Scientist: The starting design is a nanobody against a head decoration protein from the Rhizobium/Agrobacterium group, with each chain numbered sequentially.

Target: MAIEFVQRPVDEGFLISESNGYQSRDTITLKSGRAYDAGSVLIAELHGDDEATGLYVLATKALVLASPEAGLVVLARFKDATAASQPAAAIVYGAEVKDTELVVGAATTVADVAAGLAINRIKIVQAL

Starting nanobody: QVQLVESGGGLVQAGGSLRLSCAASERISSFKVMGWFRQAPGKEREFVAAIFIKSGGTDYADSVKGRFTISRDNNKNTISLQMNSLKPEDTAVYYCAAQLEPEDERNERYYDHWGQGTQVTVSS

Predicted complex (target, then binder):
């Protein structure tokens, strides 16, 4: 029986360029319950009255459509938040990112998150 | 108990138009998403259209894009589905549904409340 090694996306592998690293990155808090790969596109979680929980979750088409003004961010490195919420570094402003290296939620395409990333001046560059 | 009631169904010739409405027993601002599904005889129920109540964002099945328009009515307790350029393939029972949290607007299992449906028949 052959053992298959499944490689994770490389930390920051999605990143083509960023403006000023001190301004383009910040620490965010990932919601518990899953592991997040580098390149995960994230959106701030809201309660029923649009009150921020302080946590970020994987962006989905439904979440973006529910909050079209929400600026999206991109997880810089793998983080395992399965057991508990975790602080994590994210690209939050002024960057160019590879479309093929982004990770989005269920029932979602990279096109669905492009406008939300653009709010934070994060440009998606299509791989040829 | 949330109740959703569809109206506006009927018989129409191919190429014609119908406007469906869905009235909710409470304010629709209580929901994050409202939508329309349809089921033809012998087929699985399928997604048609959804509207995100607060933002006004919309999503459509490819088969109806450009022909159907989902909207929130001015009275704020109804949504509507304007169906233009109707085809015989649009013949189905149309269901209004509401989703409390925006999980997946295309997936019927995430809708918490459902109407009883209204028949739309498009003659060839």
């Amino acid at each position: 029986m052959a053992i298959e090694f499944v490689q994770r996306p490389v930390d920051e592998g999605f990143l083509i360029s960023e403006s000023n690293g001190y301004q383009s990155r910040d620490t965010i808090t990932l919601k518990s319950g899953r592991a997040y790969d580098a390149g995960s596109v994230l959106i701030a979680e809201l309660h029923g009255d649009d009150e921020a929980t302080g946590l970020y979750v994987l962006a989905t088409k439904a979440l973006v459509l529910a909050s079209p003004e929400a600026g999206l961010v991109v997880l810089a490195r793998f983080k395992d938040a399965t057991a508990a919420s975790q602080p994590a570094a994210a690209i939050v402003y002024g960057a160019e990112v590879k479309d093929t290296e982004l990770v989005v939620g269920a029932a979602t395409t990279v096109a669905d998150v492009a406008a939300g990333l653009a709010i934070n001046r994060i440009k998606i560059v299509q791989a040829l | 108990q949330v109740q959703l009631v569809e109206s506006g169904g009927g018989l129409v010739q191919a190429g014609g138009s119908l406007r469906l409405s869905c009235a909710a027993s409470e304010r629709i601002s209580s929901f994050k998403v409202m939508g329309w599904f349809r089921q033809a005889p012998g087929k699985e129920r399928e997604f048609v259209a959804a509207i995100f109540i607060k933002s006004g964002g919309t999503d459509y099945a490819d088969s109806v894009k450009g022909r159907f328009t989902i909207s929130r009515d001015n009275n704020k307790n109804t949504i509507s589905l304007q169906m233009n350029s109707l085809k015989p393939e649009d013949t189905a029972v149309y269901y209004c549904a509401a989703q409390l949290e925006p999980e997946d607007e295309r997936n019927e299992r995430y809708y918490d409340h459902w109407g009883q449906g209204t028949q739309v028949t498009v003659s060839s």

How does it sit?

Colleague: All structures and binding effects here are model predictions, not experimental findings. The binder's F52 and P102 rest on a small hydrophobic patch around A62, L65 and A66 of a target helix. Nearby, its K32 and K54 form salt bridges with the target's loop residue D50, and its D59 pairs with the target's K61.

Scientist: Take F to H at position 52 and G to A at 57 in CDR2, with E to V at 103 in CDR3. F52 covers that patch, G57 grazes the target's L65, and E103 its T60 and A62. Does this hurt binding?

Colleague: Yes, severely, the predictions say, and no reliable pose emerges. Histidine may be too polar for the patch, though the other mutations could contribute.

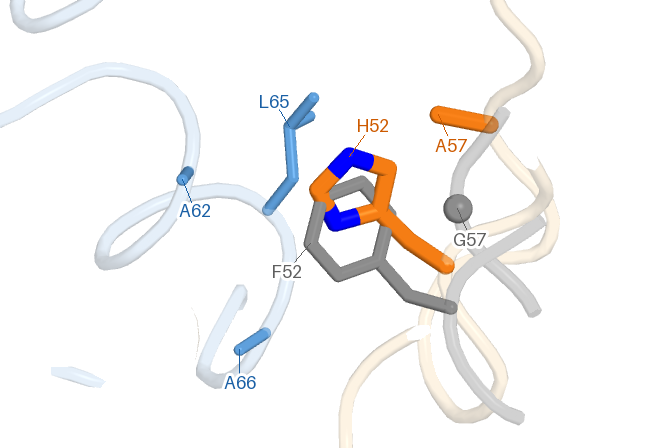
F to H at 52 and G to A at 57 near target A62, L65 and A66, with old side chains gray, new ones orange and target residues blue. Throughout, dashed lines are the polar contacts of just the one model drawn; the text follows the consensus of the predictions, so the two can differ.

Scientist: Consider K to P at position 32 in CDR1, with F to N at 52 and D to I at 59 in CDR2. These hold the target's G48 and D50, the patch, and K61, respectively. Is affinity gained or lost?

Colleague: Predicted affinity drops sharply, with no convincing complex. Removing charge partners along with the aromatic ring probably costs too much.

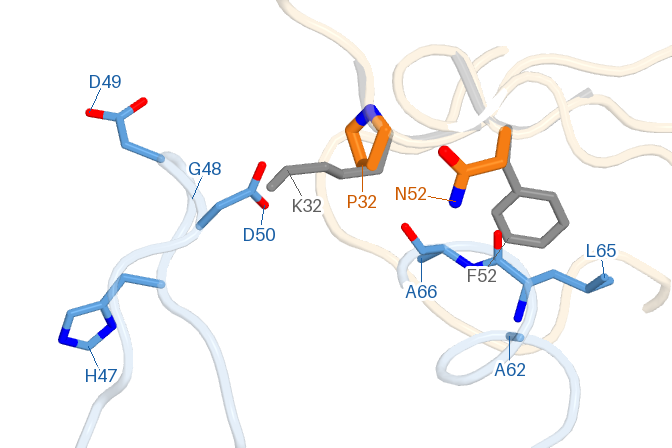
F to N at 52 and K to P at 32, overlaid on the earlier pose near target D50 and L65.

Scientist: Is complex formation favoured by K to R at position 54 in CDR2 and D to I at 104 in CDR3? K54 pairs with the target's D50, while D104 brushes its A62 and A107.

Colleague: It is predicted to be strongly disfavoured, leaving the pose uncertain. Arginine keeps the charge, so its shape or the loss of D104 may be responsible.

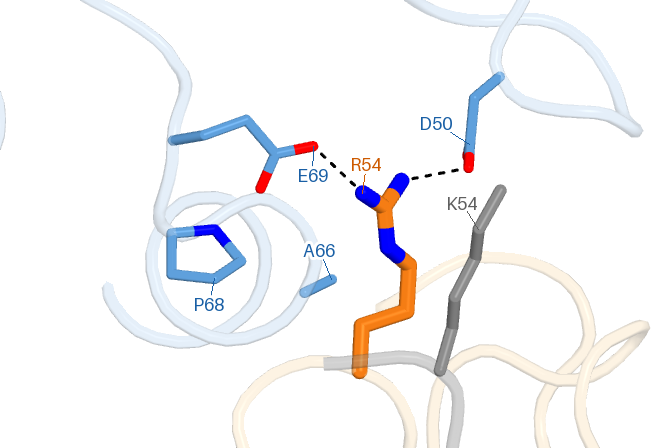
K to R at 54 near target D50, A66, P68 and E69.

Scientist: Would you keep K to W at position 54 with E to W at 105 in CDR3? K54 holds the target's D50, and E105 skims its K61, A62 and L65.

Colleague: Drop it; predicted binding suffers badly, with no dependable placement. Tryptophan cannot form the salt bridge, and the large rings may crowd the interface.

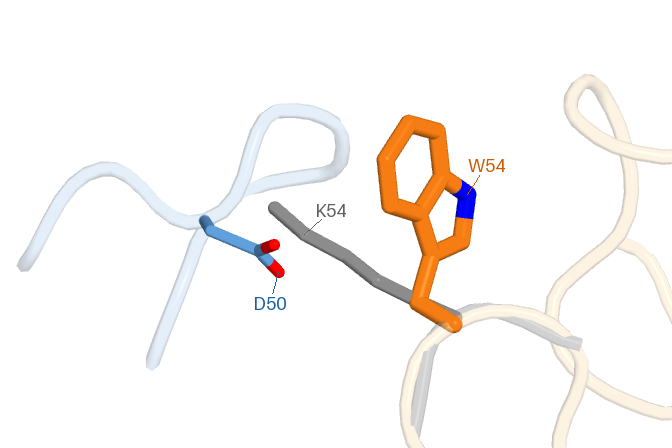
K to W at 54, overlaid on the earlier pose beside target D50.

Scientist: Does P to I at position 102 in CDR3 affect binding? The proline lies against the target's A62 and A66.

Colleague: It seems to: predicted binding improves greatly, and this becomes the template for further mutants. I102 touches the same alanines, so the contacts alone don't explain it. Isoleucine may cover them better, or removing proline may let the loop settle.

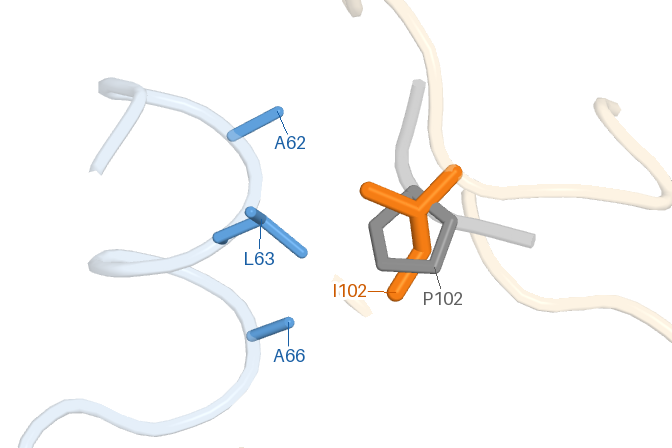
P to I at 102 near target A62, L63 and A66.

Scientist: Now F to D at position 52, S to F at 55 and I to V at 102. F52 and I102 share the patch; S55, in CDR2, hydrogen-bonds to the target's L65 backbone and touches its A66 and P68. Does this hurt?

Colleague: Yes, modelled binding is far weaker, with no credible pose. Aspartate puts charge against a nonpolar surface and phenylalanine lacks serine's hydroxyl, both plausible costs.

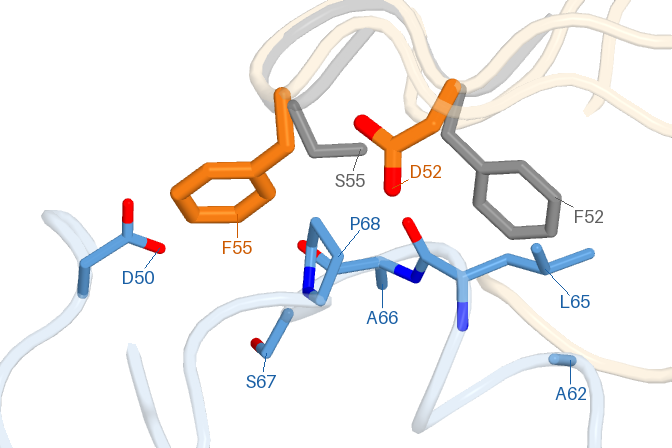
S to F at 55 and F to D at 52, overlaid on the earlier pose near target L65, A66 and P68.

Scientist: What about F to W at position 52, S to D at 55 and D to A at 104? F52 and S55 meet the target around L65, and D104 grazes its A107. Gain or loss?

Colleague: A large predicted loss, and the binder cannot be placed reliably. Tryptophan may be oversized, and aspartate cannot donate a hydrogen bond as serine can.

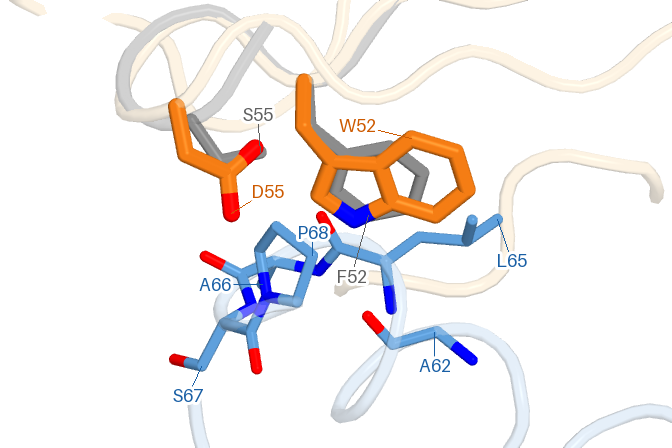
S to D at 55 and F to W at 52, overlaid on the earlier pose near target L65, A66 and P68.

Scientist: Is the complex favoured by G to N at position 57 and Y to N at 110 in CDR3? G57 just reaches the target's L65; Y110 makes no lasting contact.

Colleague: Favoured, in the predictions, so the template takes both. N57 lies against L65 and hydrogen-bonds to its backbone, while N110 stays clear of the target. The new bond is a plausible reason, though neither mutation appears alone.

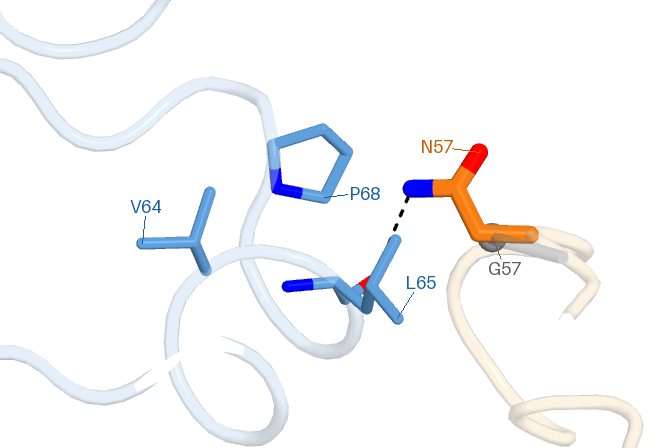
G to N at 57 near target V64, L65 and P68.

Scientist: Would you keep N to S at position 57 with E to Q at 103 and 105? N57 bonds to the target's L65, and both glutamates lightly touch the helix around A62.

Colleague: Either way; predicted binding hardly shifts, and the template stays. S57 keeps the L65 contacts and the glutamines remain peripheral, though the binder's K32 loses a hydrogen bond to the target's G48 backbone. A small polar residue seems sufficient at 57.

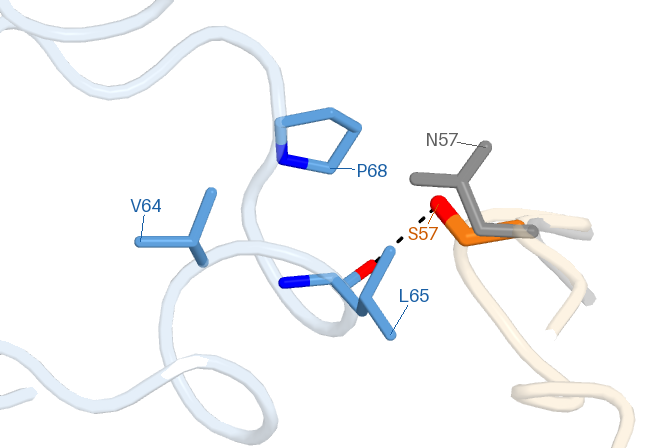
N to S at 57 near target V64, L65 and P68.

Scientist: Does N to D at position 107 in the binder's CDR3 affect binding? N107 has no persistent target contact.

Colleague: It doesn't appear to in the predictions, so the template is unchanged. D107 also stays off the target, presumably leaving its charge little to act on.

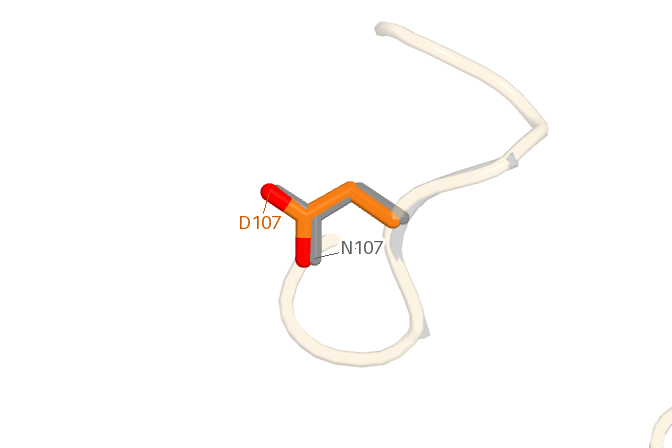
N to D at 107, with no target residue close enough to draw.

Scientist: Take F to P at position 52, S to R at 55 and D to E at 59. They engage the target's patch, L65 backbone and P68, and K61, respectively. Does that hurt?

Colleague: Yes, predicted binding falls steeply, and no trustworthy pose remains. Glutamate preserves the charge, so I suspect the lost ring or the bulky arginine more.

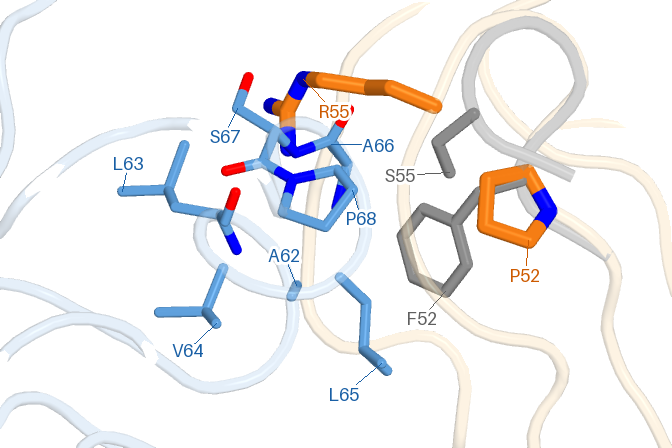
S to R at 55 and F to P at 52, overlaid on the earlier pose near target A62 through P68.

Scientist: Consider K to F at position 32, K to N at 54 and S to G at 55. These bond to the target's G48 backbone, D50 and L65 backbone, respectively. Is affinity gained or lost?

Colleague: Much is predicted to be lost, with no well-defined complex. The acidic D50 loses its neighbouring lysines and the serine hydroxyl goes too, which probably compounds the damage.

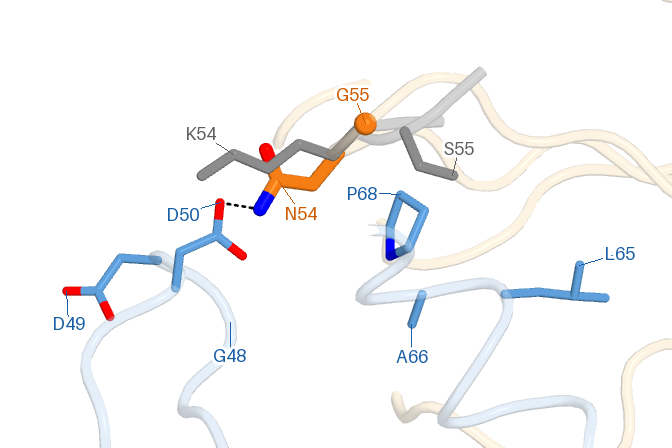
K to N at 54 and S to G at 55 near target D50, L65 and P68.

Scientist: Is the complex favoured by E to P at position 103, E to Q at 105 and R to Y at 106, all in CDR3? The glutamates skim the target helix, and R106 sits near the target's similarly positive K61.

Colleague: It is predicted to be favoured, and all three join the template. P103 takes over the target's A62, L63 and A66 from I102, Q105 rests on A62, and Y106 hydrogen-bonds to K61 and touches A107. The binder's K32 regains its salt bridge with D50, and its D59 meets L65. Relieved repulsion and better packing could both help.

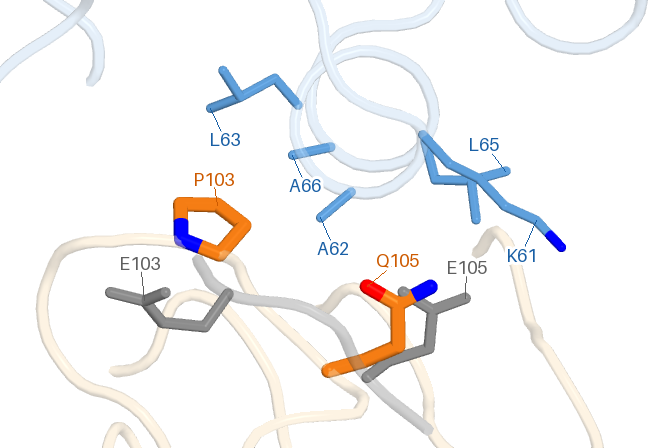
E to P at 103 and E to Q at 105 near target K61, A62, L63 and A66.

Scientist: Would you keep F to I at position 52, N to Y at 57 and D to S at 104? F52 covers the patch, N57 bonds to the target's L65, and D104 brushes its A62.

Colleague: Drop it; modelled binding is much worse and the pose unresolved. Isoleucine may not match the flat ring's fit, or tyrosine may be too large at 57.

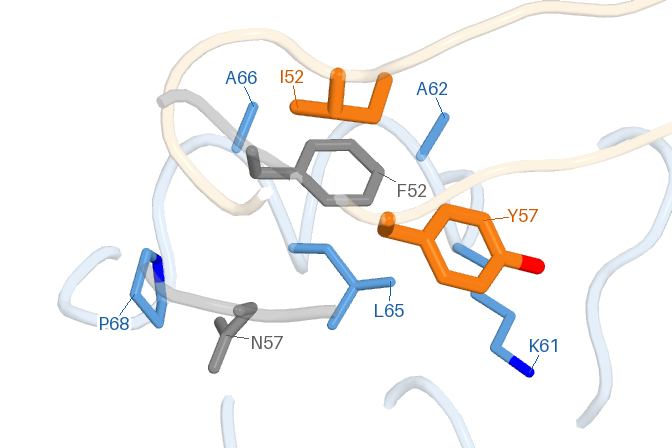
F to I at 52 and N to Y at 57 near target A62, L65 and A66.

Scientist: Do D to R at position 104 and Q to E at 105 affect binding? D104 grazes the target's A62, and Q105 rests on it.

Colleague: They seem to: predicted binding weakens greatly. The binder shifts, with R104 skimming the target's V57, T60 and A106, and E105 settling on A106. P103 leaves the patch, although I102 returns to A62. Reversing the charge at 104 may rearrange the loop.

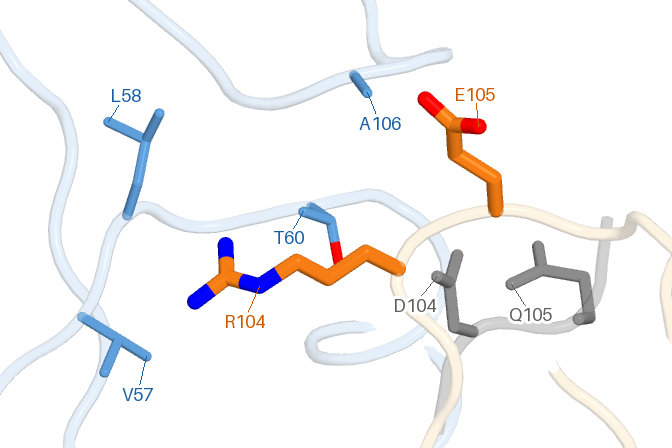
D to R at 104 and Q to E at 105, with the old binder overlaid on the new pose near target V57, T60 and A106.

Scientist: Take P to L at position 103, D to E at 104 and Y to Q at 106. P103 covers the target's A62, L63 and A66, D104 brushes A62, and Y106 engages K61 and A107. Does this hurt?

Colleague: Yes, predicted binding is weaker. L103 only grazes A62, E104 meets the target's A106, and Q106 loses contact. I102 reclaims the patch, but K32 loses its salt bridge and Q105 its packing. The proline and tyrosine may help hold the loop in position.

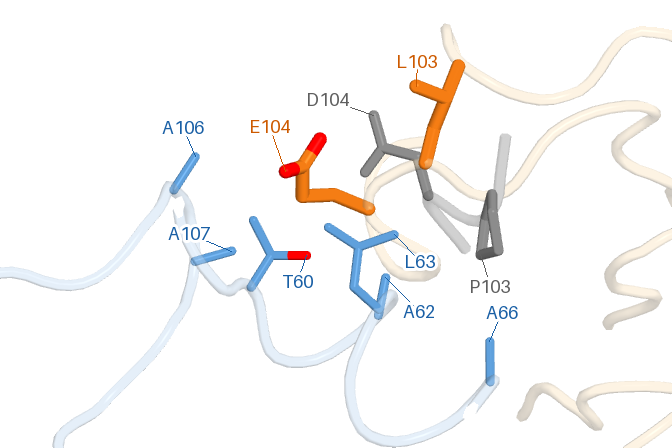
P to L at 103 and D to E at 104 near target A62, L63 and A106.

Scientist: Does N to S at position 57 with D to H at 104 gain or lose affinity? N57 bonds to the target's L65, and D104 lightly touches its A62.

Colleague: It loses heavily in the predictions, with no reliable pose. Serine is tolerated at 57 in an earlier mutant, which points to H104, though D104's slight contact doesn't explain why.

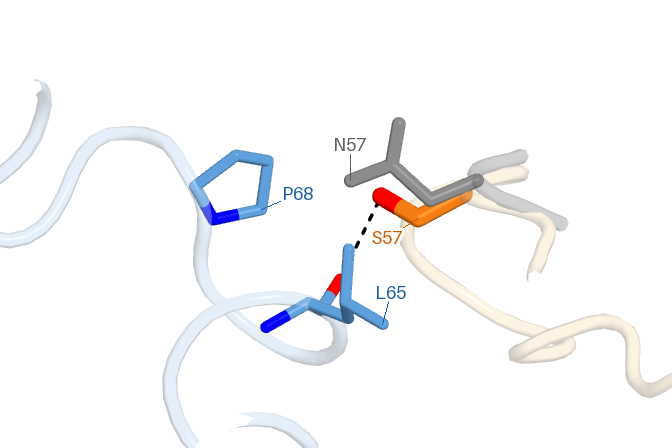
N to S at 57 near target L65 and P68.

Scientist: Which design comes out best?

Colleague: The template carrying N57, I102, P103, Q105, Y106 and N110. It has a confident modelled interface and far better predicted binding than the start.

Final nanobody: QVQLVESGGGLVQAGGSLRLSCAASERISSFKVMGWFRQAPGKEREFVAAIFIKSGNTDYADSVKGRFTISRDNNKNTISLQMNSLKPEDTAVYYCAAQLEIPDQYNERNYDHWGQGTQVTVSS

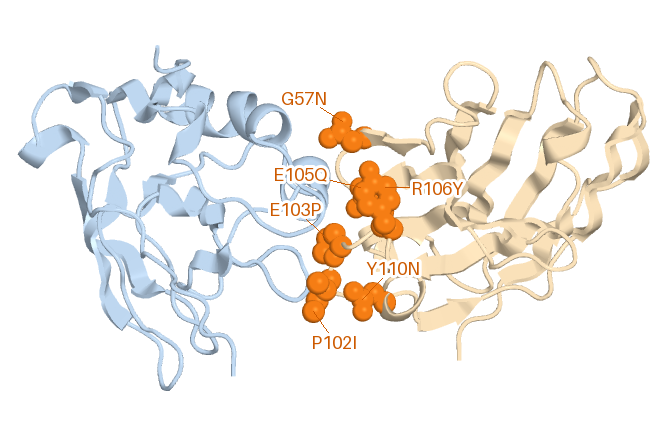
The final complex, with the target pale blue, the binder pale orange and side chains differing from the start as orange spheres.

Scientist: So what does this target want?

Colleague: The predictions favour nonpolar cover for its A62, L63, L65 and A66, supplied by the binder's F52 and P103. Isoleucine helps at 102, though it ends up off the patch. They favour small hydrogen-bond donors at 55 and 57 for the target's L65 backbone, lysines at 32 and 54 for its D50, and aspartate at 59 and tyrosine at 106 for its K61, with glutamine at 105 against A62.

Avoid bulk at 55 and 57, and probably positive charge near the target's K61. Be wary of replacing the binder's F52, K54, S55 or D104: every such mutant is predicted to bind worse, although each also carries other mutations.